# Design review: a minibinder against an archaeal TRM61 protein

The starting design was a 65-residue minibinder that rested two strands and a helix against its target. That target was the tRNA (adenine(58)-N(1))-methyltransferase catalytic subunit TRM61 C-terminal domain-containing protein of candidate division MSBL1 archaeon SCGC-AAA261D19, or possibly one domain of it.

Target sequence: MREDFARVAEKNISMAGLGDIVTVKLKDIYEGIDEREVDLVTLDLPQPERVLPHAEQALKPGGHLVTFAPCVEHLQRLYRELPNYRFVHCKTIECLVREFEVKPSCTRPKTRMIAHTGYLTFARRT

Starting binder: NDDESYTITIKKPFKIVIVISKKKKKSKSLKLWLKIIFKTVFGDEADKYKITYDDDDDKLRFSAN

Computed backbone of the complex, before any changes:
């Protein structure tokens, strides 16, 4: 009798789908990305610029790189390195979300707002 | 430990590699960011992915339709 637990061992990550479609592994990504012909790489790391050569290798032409950075200083390091690799159309955005409570007699923003938590940088592999 | 990260690979319908630092301080906004990323990159095809965040377990869940 097999256990039904998926070993997605960490507090913030759980795999809802099982089998060959979704996998989770723990590794030092700064040493490489094993996957190839990838459509999208997303990075939420302290030093995403160190992954640029690996993301270049993993992504297919026309594939997308997206990075998350909490601070402008992190963006500066990333943008300094981006021109050294095959990435174009670089764009950075900040996202702010304000949900509304909608009621027949009182529509207003919710008391909580998802404020700025960081920056997303998008780039296309050539 | 310092350089370790979770790599989540989704193989279908698009091949996606999601890398998240093991030392992520807060991840409540991660669901929002992933939804924005998927919608921006894949457009309407992003609806084929379900990303949920369970506040009780502090877990981010992935599935594909």
């Amino acid at each position: 009798m097999r256990e039904d637990f998926a070993r997605v061992a960490e507090k913030n990550i759980s795999m809802a789908g099982l089998g060959d479609i979704v996998t989770v592994k723990l590794k030092d990504i700064y040493e490489g990305i094993d996957e190839r012909e990838v459509d999208l790489v997303t990075l939420d790391l302290p030093q995403p610029e160190r992954v640029l050569p690996h993301a270049e290798q993993a992504l297919k032409p026309g594939g997308h790189l997206v990075t998350f950075a909490p601070c402008v200083e992190h963006l500066q390091r990333l943008y300094r390195e981006l021109p050294n690799y095959r990435f174009v159309h670089c764009k950075t955005i900040e996202c702010l979300v304000r949900e509304f409570e909608v009621k027949p007699s009182c529509t207003r923003p919710k008391t909580r707002m998802i404020a700025h938590t960081g920056y997303l940088t998008f780039a296309r592999r050539t | 430990n310092d350089d370790e990260s979770y790599t989540i690979t989704i193989k279908k319908p698009f091949k996606i590699v999601i890398v998240i630092s093991k030392k992520k301080k807060k991840s409540k906004s991660l669901k929002l960011w992933l939804k924005i990323i998927f919608k921006t990159v894949f457009g309407d095809e992003a609806d084929k992915y379900k990303i949920t965040y369970d506040d009780d377990d502090d877990k981010l869940r992935f599935s594909a339709n």

The binder's first strand paired through backbone hydrogen bonds with target Thr23, Lys25 and Lys27, and its second with target Asp39, Leu40, Thr42 and Asp44. The helix laid Trp33, Ile37 and Val41 on a largely hydrophobic target surface that included Val66, Phe68, Leu120 and Phe122. Every structure, gain, loss and neutral result here was computed rather than measured. Each step changed binder residues in the incumbent, the best design at that point.

## Step 1: Phe14Ile+Leu34Arg+Ile37Glu+Phe62Ile

Binder Ile37 had sat among target Leu40, Thr42, Val66 and Leu120, and Phe14 against target Asp39. Leu34 and Phe62 had only grazed target Thr42 and Ala16, respectively. The variant ranked far worse and could not be placed reliably on the target. Burying a carboxylate at position 37 was a plausible cause, though the other changes could have contributed.

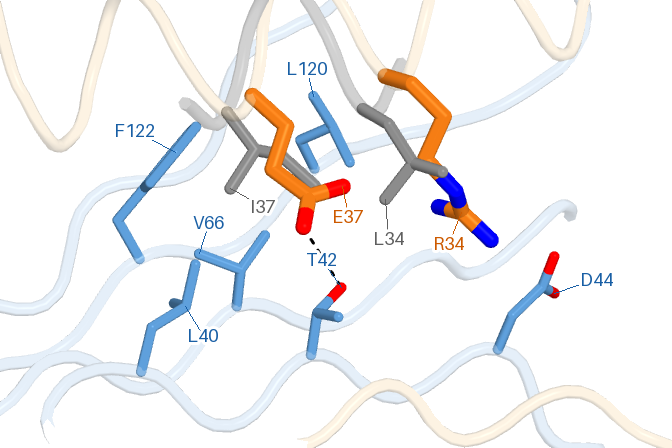
Ile37Glu+Leu34Arg near target Leu40, Thr42, Val66 and Leu120, with old side chains gray, new ones orange and target residues blue. These views use one predicted model apiece and draw its polar contacts as dashes; the text counts only contacts that most of the models share.

## Step 2: Ser5Trp+Ser29Thr+Trp33Phe+Ile37Lys

Ser5 had hydrogen-bonded to the backbone of target Lys27, while Ser29 had no steady partner. Trp33 had covered target Phe68, Cys95, Gly118 and Leu120, beside the patch held by Ile37. These changes were predicted to impair binding severely.

Trp5 reached target Ile29, Tyr30, Leu45 and Pro46, but the smaller Phe33 kept only target Phe68 and Leu120, and Lys37 brought a charge against target Val66 and Leu120. A poorer hydrophobic fit along the helix probably outweighed any gain on the strand.

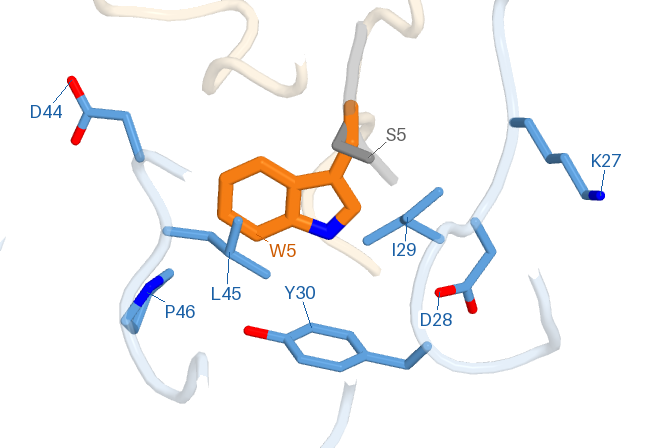
Ser5Trp beside target Lys27, Ile29, Tyr30, Leu45 and Pro46.

## Step 3: Ile8Leu+Ile16Tyr+Asp58Glu+Lys59Asp

Ile8 had rested on target Val24 and Ile16 on target Leu40. Lys59 had brushed target Val8, Lys11 and Asn12, and Asp58 had made no lasting contact. By the model, this variant was much less likely to bind. No dependable pose emerged, so crowding by the bulky tyrosine near target Leu40 remained a conjecture.

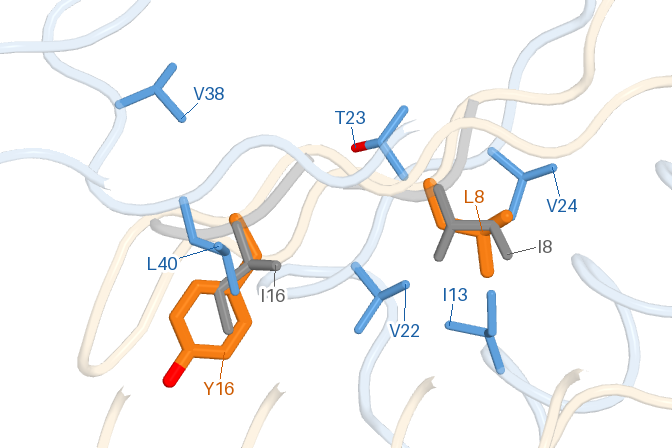
Ile8Leu+Ile16Tyr with target Val22, Val24, Val38 and Leu40.

## Step 4: Thr9Glu+Thr40Met

Thr9 had paired with the backbone of target Thr23 and hydrogen-bonded to target Glu35, while Thr40 had leaned on target Phe122. The pair was predicted to be harmful.

Glu9 kept the strand pairing but replaced the bond to Glu35 with a close approach of like charges. Met40 added target Ile93, and binder Thr7 lost its packing against target Lys25. Repulsion may have contributed, but neither change was tested alone.

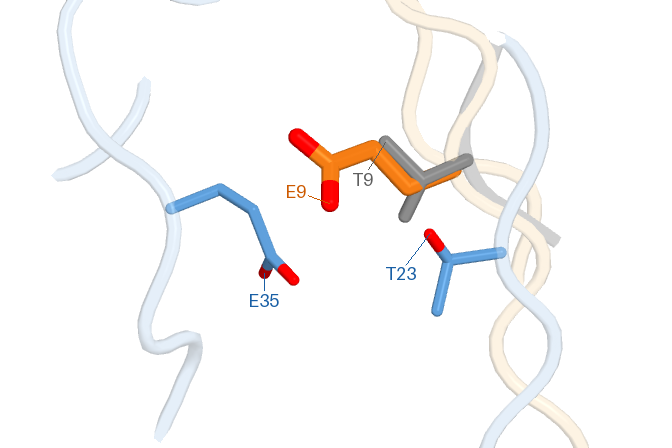
Thr9Glu next to target Thr23 and Glu35.

## Step 5: Lys15Phe+Ile16Met+Val17Ala+Phe62His

Lys15 and Val17 had both lain against target Glu35 and Val38 while pairing with the target's backbone, and Lys15 had also bonded to the backbone of target Arg36. Ile16 had contacted target Leu40, and Phe62 had skimmed target Ala16. The combination was predicted to be very damaging, and its placement was uncertain. Replacing three consecutive side chains may have undermined the packing that supported the second strand.

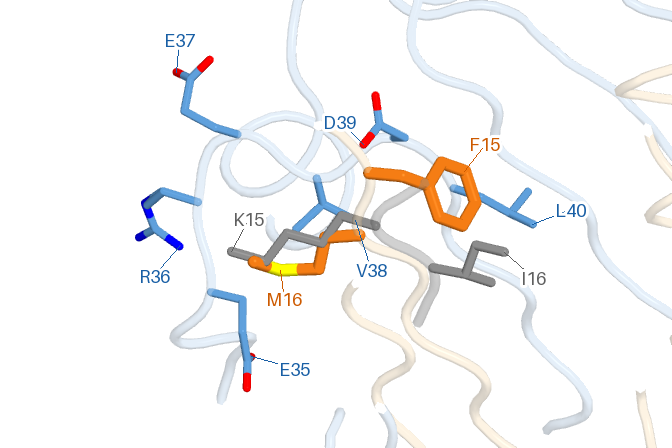
Lys15Phe+Ile16Met along the target stretch from Glu35 to Leu40.

## Step 6: Ile8Met+Phe38Asn+Asp58Asn+Ser63Asp

Ile8 had touched target Val24, and Phe38 target Leu40. Ser63 had just reached target Ala16, and Asp58 had no regular partner. The result ranked far below the incumbent.

Met8 spanned target Val22 and Val24, but Asn38 held no steady contact, and binder Ile37 and Val41 lost target Leu40 and His64, respectively. Swapping an aromatic ring for a small polar group may have unsettled the helix more widely.

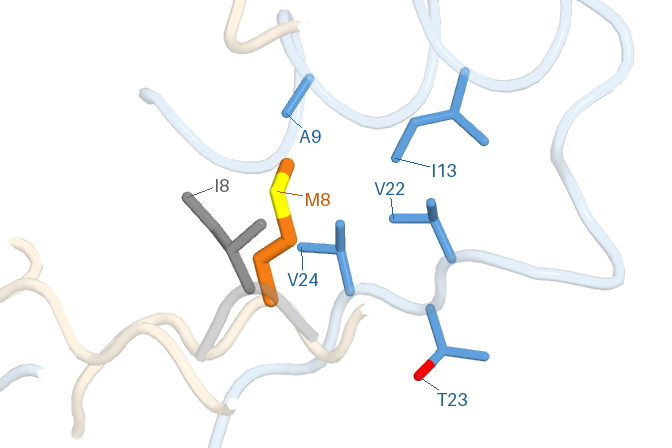
Ile8Met near target Ile13, Val22 and Val24.

## Step 7: Leu34Tyr+Arg61Ile

Leu34 had made marginal contact with target Thr42, and Arg61 had not engaged the target consistently. The changes were predicted to be tolerated, without gain, so the starting design remained the incumbent. Tyr34 settled against Thr42 while binder Ile37 lost that contact, suggesting an even exchange.

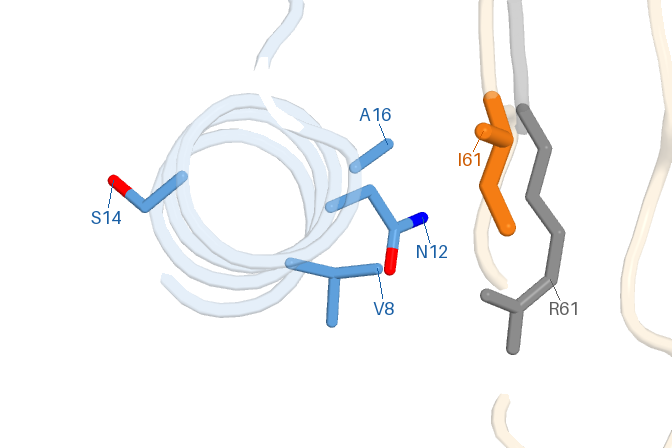
Arg61Ile with target Val8, Asn12, Ser14 and Ala16.

## Step 8: Asp3Asn+Glu4Asp+Thr7Val+Lys24Arg

Asp3 had touched target Tyr30 and formed a salt bridge with target Arg50, but lay near the like charge of target Asp28. Glu4 had contacted target Leu26, Thr7 had paired with target Lys25, and Lys24 had formed a salt bridge with target Asp44. Together the changes were predicted to improve binding, and all were carried forward.

Asn3 kept Tyr30 while shedding both the repulsion and the salt bridge. Asp4 met target Lys27 and bonded to the backbone of Asp28. Val7, a good strand former, and Arg24 preserved their predecessors' contacts. Charge relief and a steadier strand were plausible reasons, although no single change could be credited.

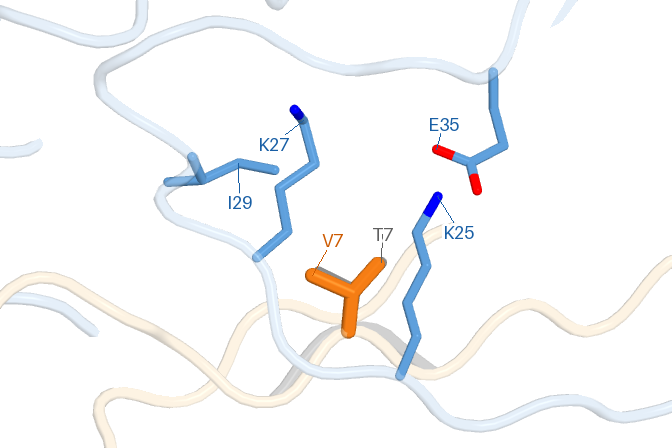
Thr7Val beside target Lys25, Lys27, Ile29 and Glu35.

## Step 9: Ile8Phe+Leu30Ala

Ile8 had still rested on target Val24, and Leu30 had scarcely reached target Asp44. This pair was predicted to be advantageous, and the variant became the incumbent.

The binder shifted, with Phe8 on Val24 and Ala30 now against Asp44. Binder Ile10, Lys22 and Phe38 lost their packing with target Val22, Leu26 and Leu40, respectively. Alanine may have let the helix approach more closely, or the ring may have suited the nonpolar surface at Val24, but the contacts alone did not explain the gain.

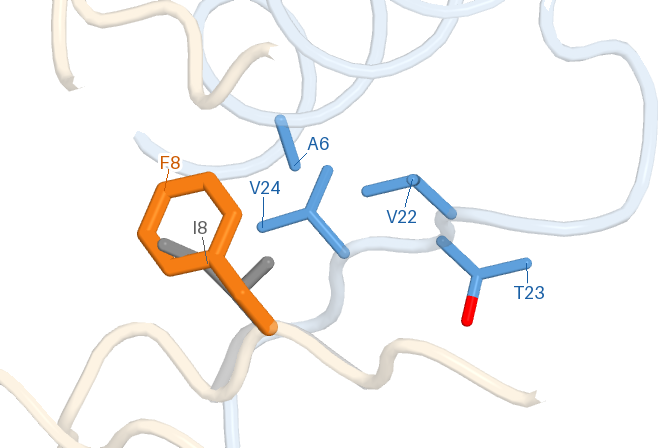
Ile8Phe near target Ala6, Val22 and Val24.

## Step 10: Lys25Tyr+Ser29Glu

Lys25 had lacked a stable partner, and Ser29 had lightly touched target Phe68 and His116. The variant ranked worse. The pose moved, Tyr25 found no steady contact, and Glu29 only brushed target Ile114. An acid may have been unwelcome at the rim of the hydrophobic surface, though the evidence was thin.

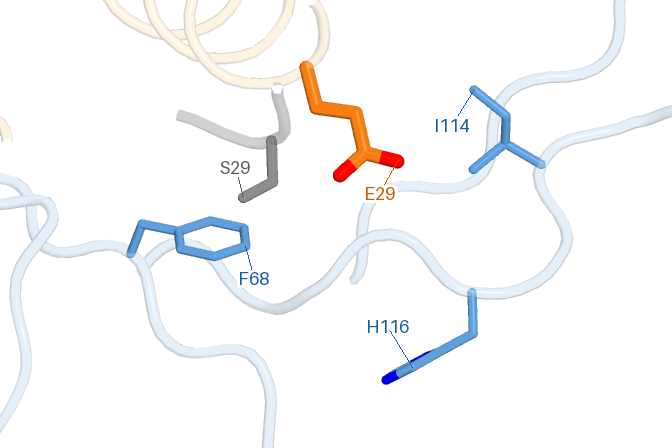
Ser29Glu with target Phe68, Ile114 and His116.

## Step 11: Thr9Glu+Phe14Tyr

Thr9 had retained its hydrogen bonds to target Thr23 and Glu35, while Phe14 by now only grazed target Asp39. The model judged this design less likely to bind.

In a shifted pose, Tyr14 lay against Asp39, but Glu9 again faced the negative charge of Glu35, and binder Lys15 stopped packing there. Disturbance around that target acid was a possible cause, inseparable from any effect of the tyrosine.

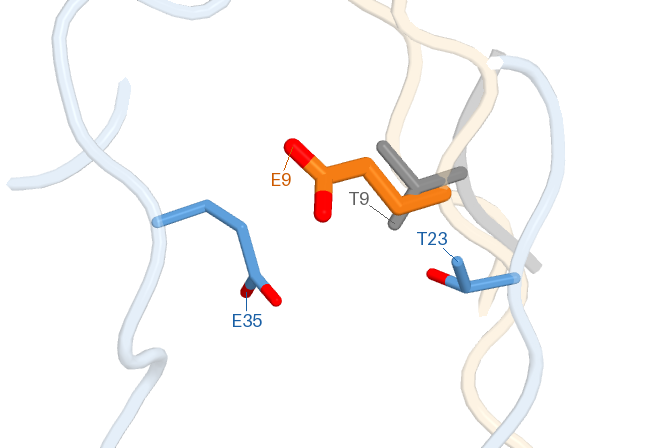
Thr9Glu with target Thr23 and Glu35.

## Step 12: Ile18Leu+Ile36Gln

Ile18 had been in faint contact with target Thr42, and Ile36 had sat on target Cys95. The changes were predicted to impair binding.

Contacts nevertheless grew: Leu18 packed against Thr42, and Gln36 against target Ile93, Cys95 and Leu120. The amide may have given up water without finding a hydrogen-bond partner, and leucine generally favors strands less than isoleucine does.

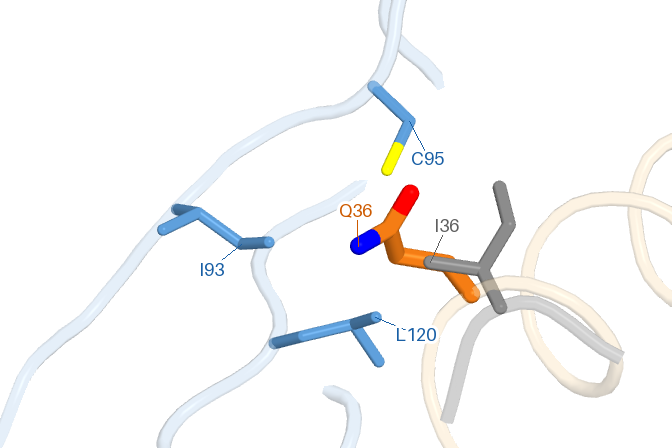
Ile36Gln among target Ile93, Cys95 and Leu120.

## Step 13: Thr9Glu+Ala64Val

Thr9 had bonded to target Thr23 and Glu35, whereas Ala64 had no persistent contact. The pair was predicted to be harmless but no better, and the incumbent stayed.

Glu9 once more approached the like charge of Glu35. Val64 grazed target Ile21, and binder Ile10 and Phe38 regained target Val22 and Leu40. Either this packing offset the repulsion, or Glu9 cost little and its companion changes mattered more in steps 4 and 11.

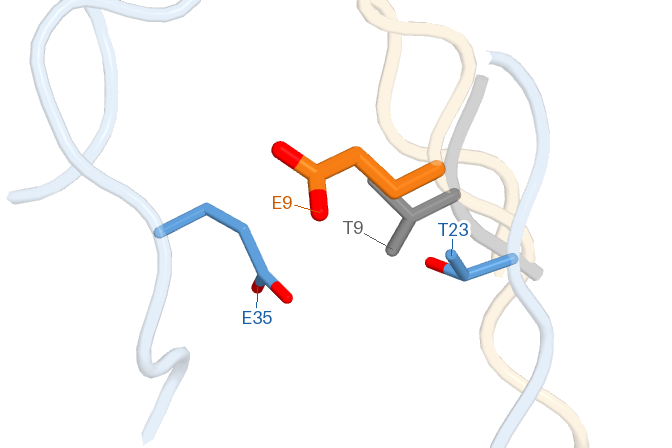
Thr9Glu alongside target Thr23 and Glu35.

## Step 14: Ile10Val+Val17Ser

Ile10 had only skimmed target Ile21 and Val22. Val17 had nestled against target Glu35 and Val38 while pairing with target Leu40 and Thr42. The variant ranked far worse.

Val10 packed against Val22, whereas Ser17 kept the backbone bonds but lost the side-chain packing. Binder Asp4 also lost target Lys27 and Asp28, and Thr9 its bond to Glu35. Along with step 5, this suggested that position 17 needed nonpolar bulk, though it was never changed alone.

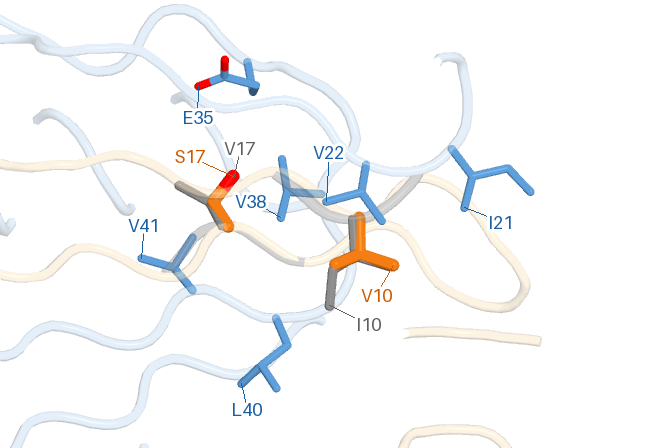
Val17Ser+Ile10Val with target Ile21, Val22, Glu35 and Val38.

## Step 15: Ile20Leu+Ala64Val

Ile20 had lain at the fringe of target Asp44, and Ala64 had no steady partner. The design ranked level with the incumbent and was not adopted. Leu20 remained marginal and Val64 merely brushed target Ile21 and Val22, consistent with mild changes at peripheral sites.

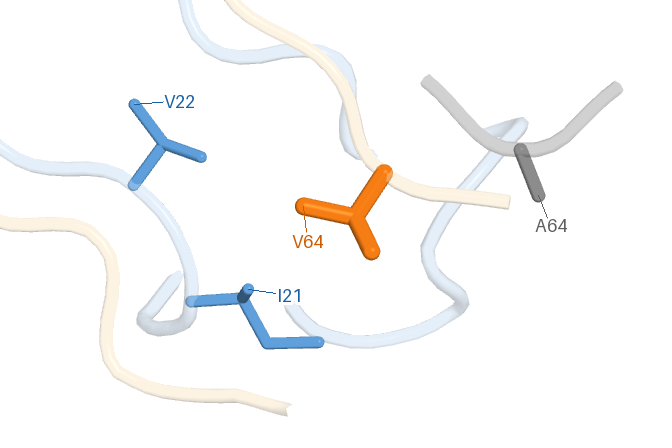
Ala64Val near target Ile21 and Val22, with the old binder laid onto the new pose.

## Step 16: Asn1Leu+Tyr6Arg

Asn1 had made glancing contact with target Asp28, and Tyr6 had rested on target Leu26. These changes were predicted to be neutral, leaving the incumbent in place. Leu1 held no contact, and Arg6 only grazed target Lys25 and Leu26, while binder Leu60 gained target Val22. The tyrosine's packing appeared dispensable in this setting.

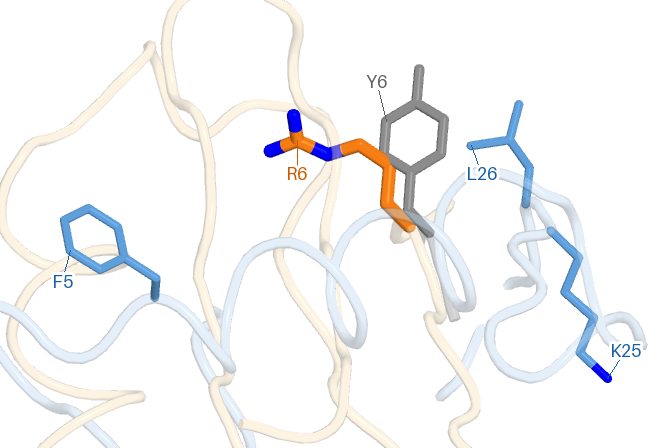
Tyr6Arg beside target Phe5, Lys25 and Leu26.

## Asp3Asn+Glu4Asp+Thr7Val+Ile8Phe+Lys24Arg+Leu30Ala

The best design overall combined the changes from steps 8 and 9. It ranked better than the start, and its interface was predicted with confidence.

Final binder: NDNDSYVFTIKKPFKIVIVISKKRKKSKSAKLWLKIIFKTVFGDEADKYKITYDDDDDKLRFSAN

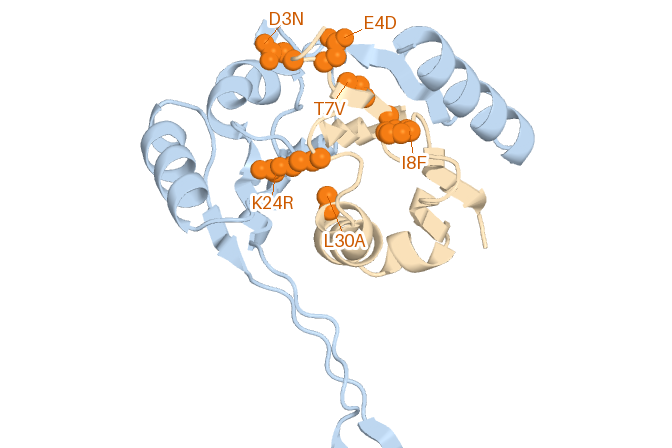
The whole final complex, with the target pale blue, the binder pale orange and side chains that differ from the start as orange spheres.

The predictions favored a binder whose strands paired with the target's backbone along Ile21 to Lys27 and Asp39 to Asp44. The preferred design backed that pairing with nonpolar side chains: Phe8 on target Val24, Ile16 on target Leu40, Val17 by target Val38, and Val19 on target Ile29 and Leu43. Target acids had complementary partners, with binder Thr9 and Lys15 at Glu35 and Arg24 at Asp44. A neutral residue at binder position 3 and a small one at 30 belonged to the helpful combinations.

On the helix, the predictions favored a large aromatic at 33 and aliphatic side chains at 36, 37 and 41, covering target Val66, Cys95, Leu120 and Phe122. They disfavored designs with a charge at 37, polar replacements at 36 or 38, or a smaller side chain at 17, and, less consistently, an acid at 9 facing target Glu35. Because every step combined changes, each of these single-position preferences remained an inference.